# Single changes to a nanobody modelled against ribosomal protein L13

A glutamate on a β-strand marked this site on the target, 50S ribosomal protein L13 from Cyanidiaceae. In the starting complex, it took both a hydrogen bond and a salt bridge from a nanobody binder. All structures and effects on binding described here were computed rather than measured, with each outcome reflecting how a predicted interface was rated.

Target sequence: MLINAKDEILGRLASRVVKTLLTQSVTCIEIVQANQIQVTGNKYKNKSYRRHSGRPGGMKIRYFYQIGGKRALEHAIKGMLPKGVKGRQLWRKIRIEA

Starting nanobody: QVQLVETGGGLVQAGGSLRLSCVASGGTSNIAITGWFRQAPGKERDFVAGIELLNGNTYYQDSVKGRFTISRDNAKNTVYLQMNSLKPEDTAVYYCKALVVDEARGGVPVSVWGRGTLVTVSS

Backbone model:
């Protein structure tokens, strides 16, 4: 299955991908143009993503404009998948290209 | 094991046409050529066109819609990119991509890229 992420809304596309994996028998989902995905205006600078700073006790927060659409889409899909073995098996069926 | 070979690149004047071919060879079954990407000098690789294995649905980057056509010949295990009305901004190395499902690795899909073919469009 091939999905073009350009102009798609991040949360809506992520939900559609997870629903497809859970309800349909698909071998693989390929997502292209992932860095051209859209987010609602509040999430562009307000949605944060954690990254360890490399120092003990340090934590750095990254925003959507810093990590880009591909990484944001990966995070969104992973957060919506079932926990455990089922979710990891479904995750292996996804390929995301910028 | 699996190799993709692009052919059909070259030098062409603006407004001209080229047809790229991508042939998969090596390995075993479960190879699906999924589409074409391109990389201009100093730029990141961009999606150009894609084709779904089962339903044949096609997808295009906006800048190439109406000018480029992706197609598949399953008998030859070949995917084509017909490029018409070429513009200088189409100048790039064109890569095809496939997904390969390796049952020995638990059926995990793996991306395979071709070596690329240069397309140069002169004004």
């Amino acid at each position: 299955m091939l999905i073009n992420a350009k102009d798609e809304i991040l949360g809506r596309l992520a939900s559609r991908v997870v629903k497809t994996l859970l309800t349909q028998s698909v071998t693989c989902i390929e997502i292209v143009q992932a860095n051209q995905i859209q987010v609602t205006g509040n999430k562009y600078k307000n949605k944060s993503y954690r990254r360890h700073s490399g120092r003990p006790g340090g934590m750095k927060i990254r925003y959507f404009y810093q990590i880009g659409g591909k990484r944001a889409l990966e995070h969104a899909i992973k957060g919506m998948l079932p926990k455990g073995v089922k979710g990891r098996q479904l995750w292996r069926k996804i390929r995301i290209e910028a | 094991q699996v190799q993709l070979v692009e052919t059909g690149g070259g030098l062409v004047q603006a407004g001209g046409s080229l047809r790229l071919s991508c042939v998969a060879s090596g390995g075993t079954s479960n190879i699906a050529i999924t589409g074409w990407f391109r990389q201009a000098p100093g730029k990141e690789r961009d999606f150009v066109a894609g084709i779904e294995l089962l339903n044949g649905n096609t997808y295009y980057q906006d800048s190439v819609k109406g000018r480029f056509t992706i197609s598949r010949d399953n008998a030859k295990n070949t995917v084509y990119l017909q490029m018409n009305s070429l513009k200088p901004e189409d100048t790039a190395v064109y890569y095809c991509k496939a997904l390969v499902v390796d049952e020995a690795r638990g059926g995990v899909p793996v991306s395979v890229w071709g070596r690329g073919t240069l397309v140069t469009v002169s004004s």

Residues were numbered sequentially along each chain, not by an antibody scheme. The glutamate, target Glu30, was hydrogen-bonded to binder Thr34 and paired with binder Lys97. The binder's CDR2 loop met target Leu2, its CDR3 also reached target Cys28, Arg92, Arg95 and Glu97, and its framework touched target Lys6, Val32, Gln33 and Glu97.

## Mutant 1: Lys97His

Binder Lys97, at the base of CDR3, lay against target Glu30 and Glu97 and formed salt bridges with both. Histidine in its place brought a large predicted loss, and the starting design was retained. The mutant could not be placed reliably on the target. Being shorter and mostly uncharged, histidine probably could not bridge the two carboxylates.

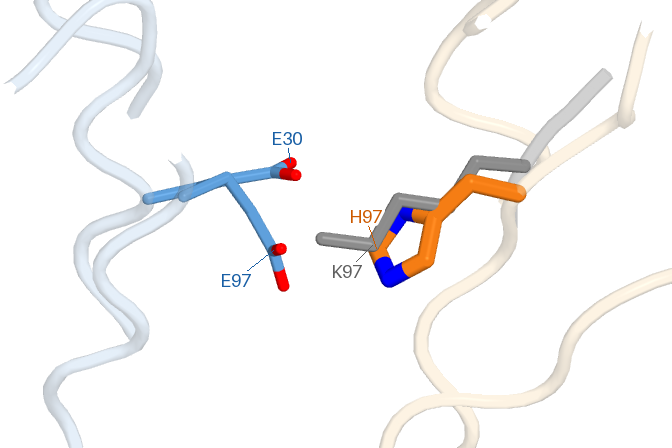
Lys97His beside target Glu30 and Glu97, with the old side chain in gray, the new one in orange and target residues in blue. The close-ups each come from a single predicted structure, whose polar contacts are dashed; the description keeps to bonds found in a majority of the models.

## Mutant 2: Arg105Leu

Leucine replaced binder Arg105, a CDR3 residue with no consistent target contact. Predicted binding was essentially unchanged, and arginine stayed. Leucine found no lasting partner either, suggesting that this position contributed little to the interface.

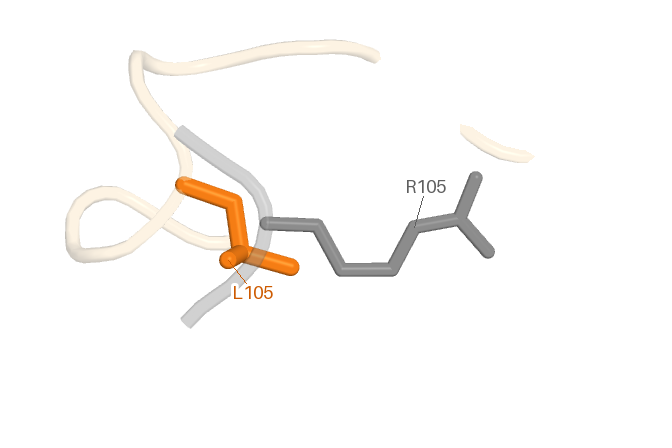
Arg105Leu, with no target residue near enough to be drawn.

## Mutant 3: Ser111Pro

Binder Ser111 in CDR3 only grazed target Arg95 and Glu97. The proline mutant was a poorer predicted binder and was set aside. Its position on the target was uncertain, so no contacts could explain the loss, although proline's ring may have restricted the loop's backbone unfavorably.

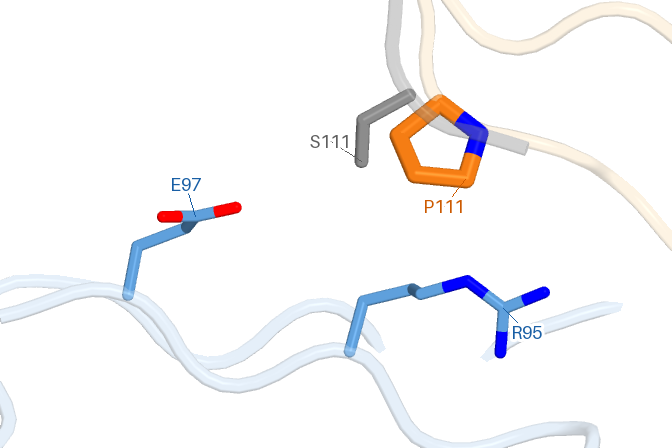
Ser111Pro with target Arg95 and Glu97.

## Mutant 4: Tyr59Ser

In CDR2, binder Tyr59 rested against target Leu2. Changing it to serine gave a predicted gain, and this mutant became the best design so far. Ser59 formed a hydrogen bond to target Asn4. A short hydroxyl side chain suits an asparagine amide, and that pairing apparently outweighed the lost aromatic packing.

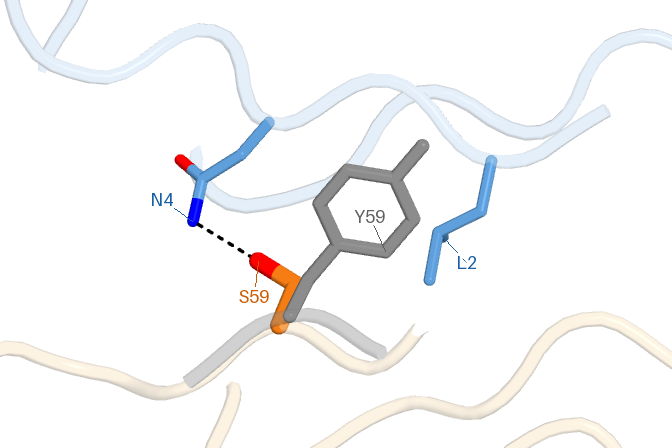
Tyr59Ser with target Leu2 and Asn4.

## Mutant 5: Ile51Val

Binder Ile51 in CDR2, which made only glancing contact with target Leu2, was shortened to valine. The prediction was level with the best design so far, and the change was not kept. Valine brushed the same leucine just as lightly, so the missing carbon probably mattered little.

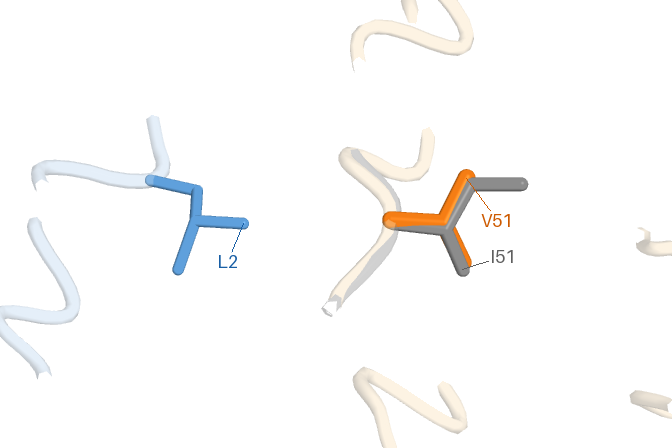
Ile51Val near target Leu2.

## Mutant 6: Pro109Ala

Binder Pro109 in CDR3 sat against target Cys28, with a backbone hydrogen bond to target Arg95. The alanine mutant was a better predicted binder, and the change was carried forward alongside Tyr59Ser.

Ala109 kept that bond and added one between its own backbone and that of target Arg92. Nearby, binder Leu99 shifted from target Cys28 to Arg95, and binder Val101 met target Thr27. Proline lacks an amide hydrogen, so restoring one with a small side chain plausibly let the two backbones pair.

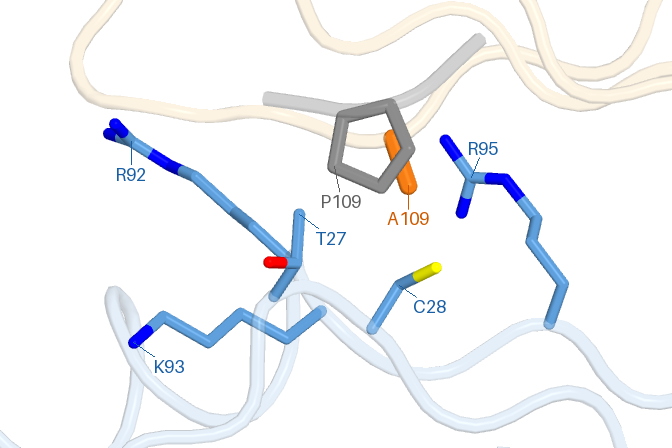
Pro109Ala among target Thr27, Cys28, Arg92, Lys93 and Arg95.

## Mutant 7: Ser111Asp

Aspartate replaced binder Ser111, still at the fringe of target Arg95 and Glu97. The change was neutral for predicted binding and was not adopted. Asp111 leaned on target Arg95, and binder Leu99 and Ala109 gained contact with target Cys28. However, the new carboxylate also approached target Glu97, where repulsion may have cancelled any benefit.

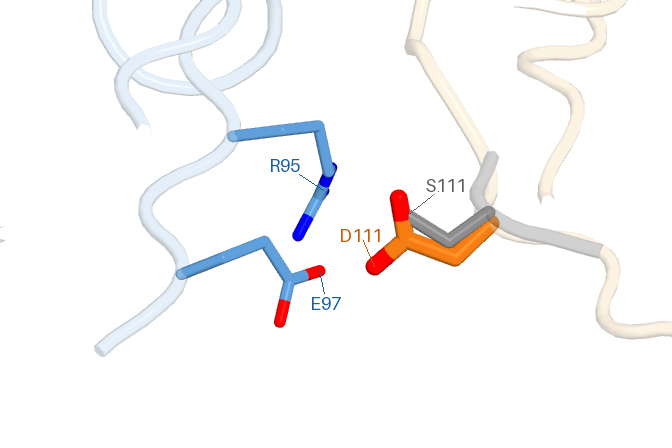
Ser111Asp with target Arg95 and Glu97.

## Mutant 8: Gly50Leu

Binder Gly50 in CDR2 lay just within reach of target Leu2. Introducing leucine caused a large predicted loss, so glycine remained. No dependable arrangement of the complex emerged. There may have been too little room for a bulky side chain, or the nanobody may have needed glycine's flexibility here.

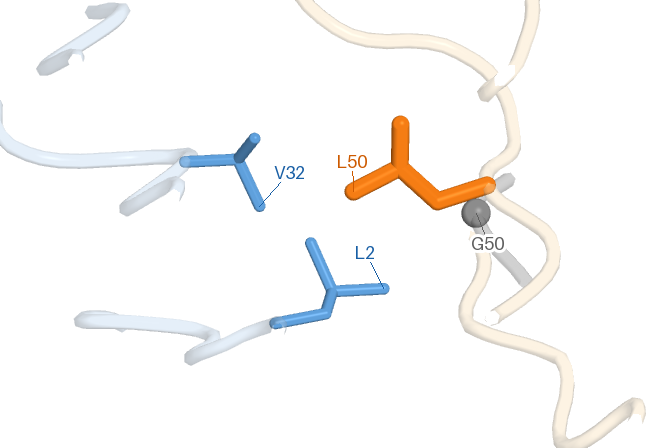
Gly50Leu near target Leu2 and Val32.

## Mutant 9: Ser111Pro

Proline again replaced binder Ser111, which skirted target Arg95 and Glu97, this time in the Tyr59Ser + Pro109Ala design. The result was a predicted loss, and serine was retained.

Pro111 pressed against target Arg95, and binder Ala109 touched target Cys28. However, Ala109 lost its backbone bond to target Arg92, and binder Lys97 lost its packing against target Glu30. A stiffer loop may have pulled these neighbors out of position.

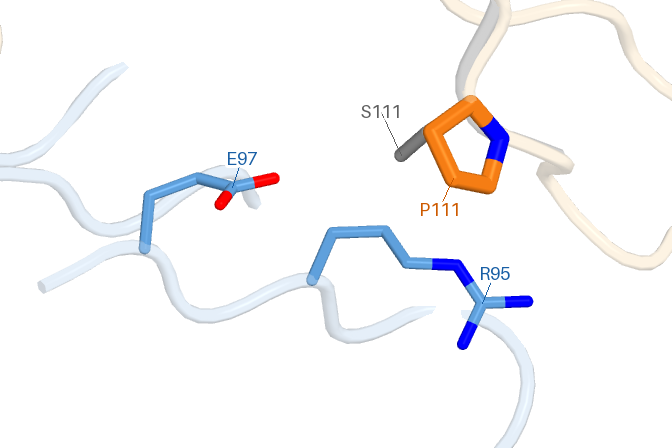
Ser111Pro beside target Arg95 and Glu97.

## Mutant 10: Glu52Lys

Binder Glu52 in CDR2 lay along target Met1 and Leu2 and hydrogen-bonded to the Leu2 backbone. With lysine there, the mutant was a much poorer predicted binder and was discarded. Its placement was too uncertain to assign contacts. A carboxylate can accept a hydrogen bond from a backbone amide, whereas lysine's side chain cannot, which may explain the loss.

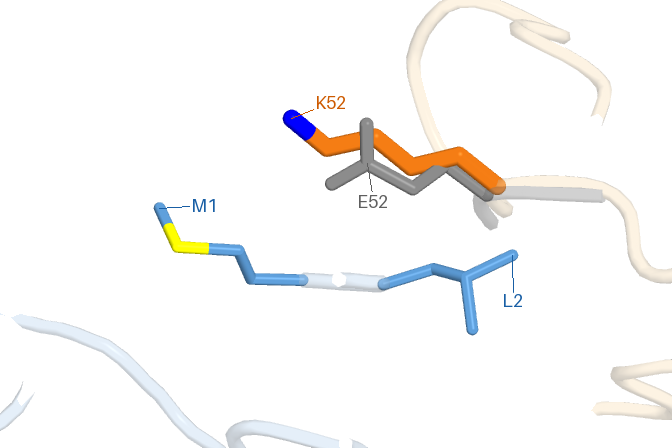
Glu52Lys with target Met1 and Leu2.

## Mutant 11: Val101Thr

Binder Val101 in CDR3, in contact with target Thr27, was exchanged for threonine. Predicted binding held steady, and valine stayed. Threonine made the same contact, suggesting that the shared branched shape mattered more than polarity.

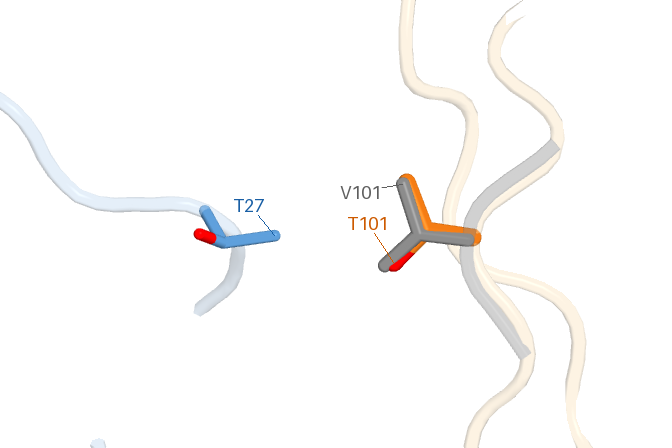
Val101Thr next to target Thr27.

## Mutant 12: Glu52Trp

Tryptophan replaced binder Glu52, which touched target Met1 and Leu2 and bonded to the latter's backbone. A predicted loss followed, and the change was dropped. Trp52 covered target Met1, Leu2 and Cys28, and binder Ala109 also reached that cysteine, but the hydrogen bond was gone. Together with the lysine mutant, this suggested that glutamate's polar bond was worth more than broader packing.

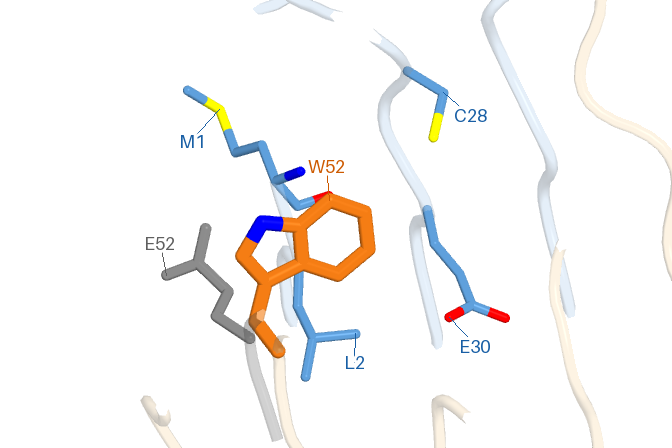
Glu52Trp with target Met1, Leu2, Cys28 and Glu30.

## Mutant 13: Ser111Phe

Binder Ser111, with its faint contacts to target Arg95 and Glu97, was changed to phenylalanine. The predicted loss was large, and serine was kept. The mutant had no well-defined position on the target. Since aspartate had been tolerated, a large nonpolar ring was probably a poor fit beside these charged residues.

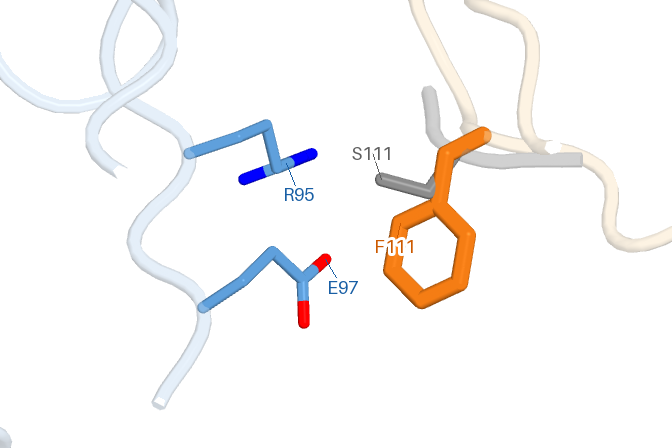
Ser111Phe laid onto the earlier design's pose, with target Arg95 and Glu97.

## Mutant 14: Ala109Trp

Binder Ala109 made backbone hydrogen bonds to target Arg92 and Arg95. The tryptophan mutant was a far poorer predicted binder and went no further. Trp109 lay against target Thr27 and Cys28 and kept the Arg95 bond, but the Arg92 bond disappeared, and binder Val101 left target Thr27. The bulky indole probably held the backbones apart. Of the three residues tried here, only alanine made both bonds.

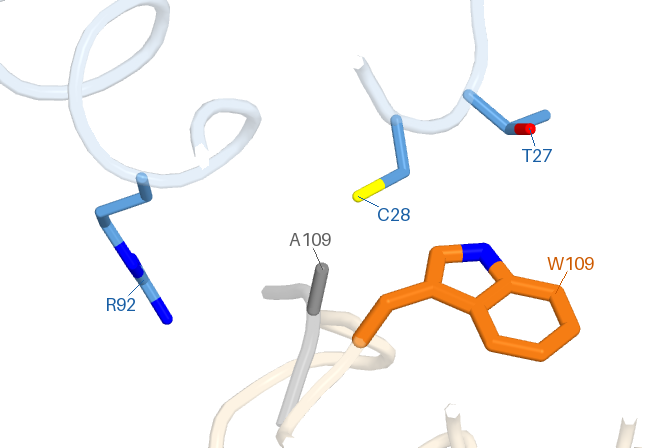
Ala109Trp with target Thr27, Cys28 and Arg92.

## Mutant 15: Ala32Arg

Binder Ala32 in CDR1 had no persistent contact with the target. Arginine produced a large predicted gain, making this the best design so far.

Arg32 settled against target Cys28, and neighboring binder Ile33 gained contacts with target Met1, Leu2 and Glu30. Meanwhile, binder Thr34 lost its hydrogen bond to target Glu30, and binder Lys97 and Trp113 lost their packing against target Glu97. Arginine formed no salt bridge, so the benefit probably came from its long side chain and a repositioning of CDR1 that drew Ile33 into the interface.

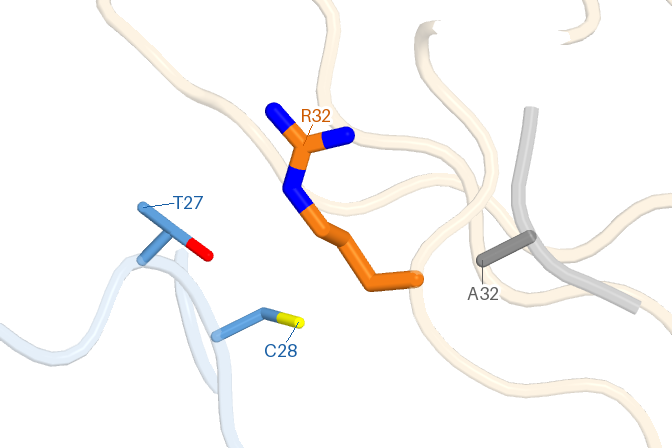
Ala32Arg with target Thr27 and Cys28.

## Mutant 16: Leu99Ile

Binder Leu99 in CDR3, by then touching target Cys28, Glu30 and Arg95, was changed to isoleucine. The prediction showed no clear difference, and leucine was retained. Isoleucine kept the same partners, while the packing of binder Lys97 moved from target Glu30 to target Glu97. Either isomer appeared to fill the space adequately.

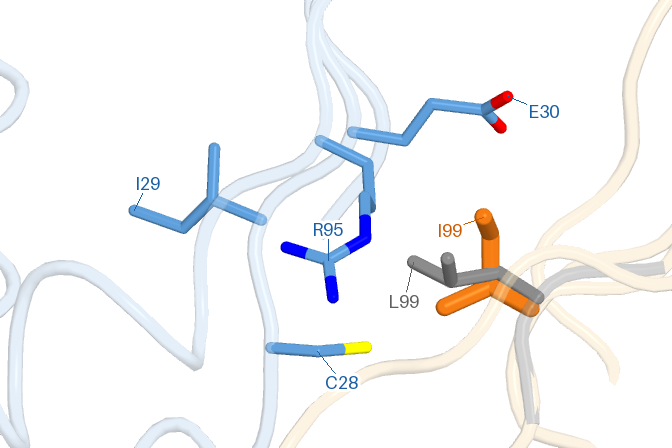
Leu99Ile with target Cys28, Ile29, Glu30 and Arg95.

## The resulting design and the target's preferences

The best design overall was Ala32Arg + Tyr59Ser + Pro109Ala, a far better predicted binder than the starting nanobody, with a confidently modelled interface.

Final sequence: QVQLVETGGGLVQAGGSLRLSCVASGGTSNIRITGWFRQAPGKERDFVAGIELLNGNTSYQDSVKGRFTISRDNAKNTVYLQMNSLKPEDTAVYYCKALVVDEARGGVAVSVWGRGTLVTVSS

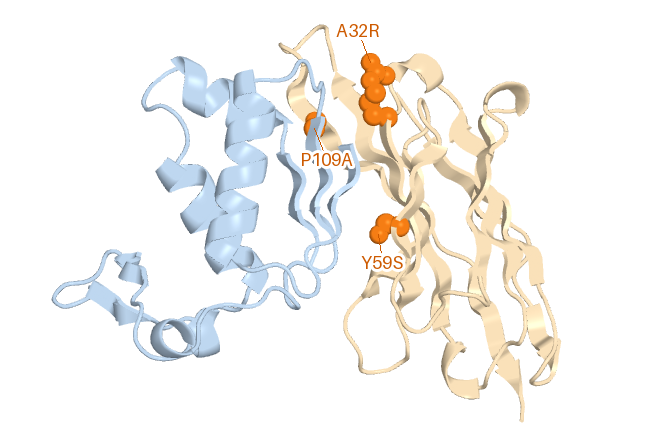
The whole final complex, with the target in pale blue, the binder in pale orange and the side chains that differ from the start as orange spheres.

The predictions favored a binder lysine at 97 to bridge target Glu30 and Glu97, and a glutamate at 52 to bond with the backbone of target Leu2. They preferred small binder residues at 59 and 109: serine to meet target Asn4, and alanine to allow backbone bonds with target Arg92 and Arg95. In CDR1, they favored the long Arg32 against target Cys28, accompanied by binder Ile33 over the target's hydrophobic N-terminal residues.

Branched side chains of similar size were interchangeable at binder positions 99 and 101. Binder Phe37, Phe47, Asp62 and Val108 also contacted the target, but their importance was not tested. The predictions disfavored histidine at binder position 97, lysine or tryptophan at 52, bulk at 50, 109 or 111, and proline at 109 or 111. Extra packing did not make up for a lost hydrogen bond to the target's backbone.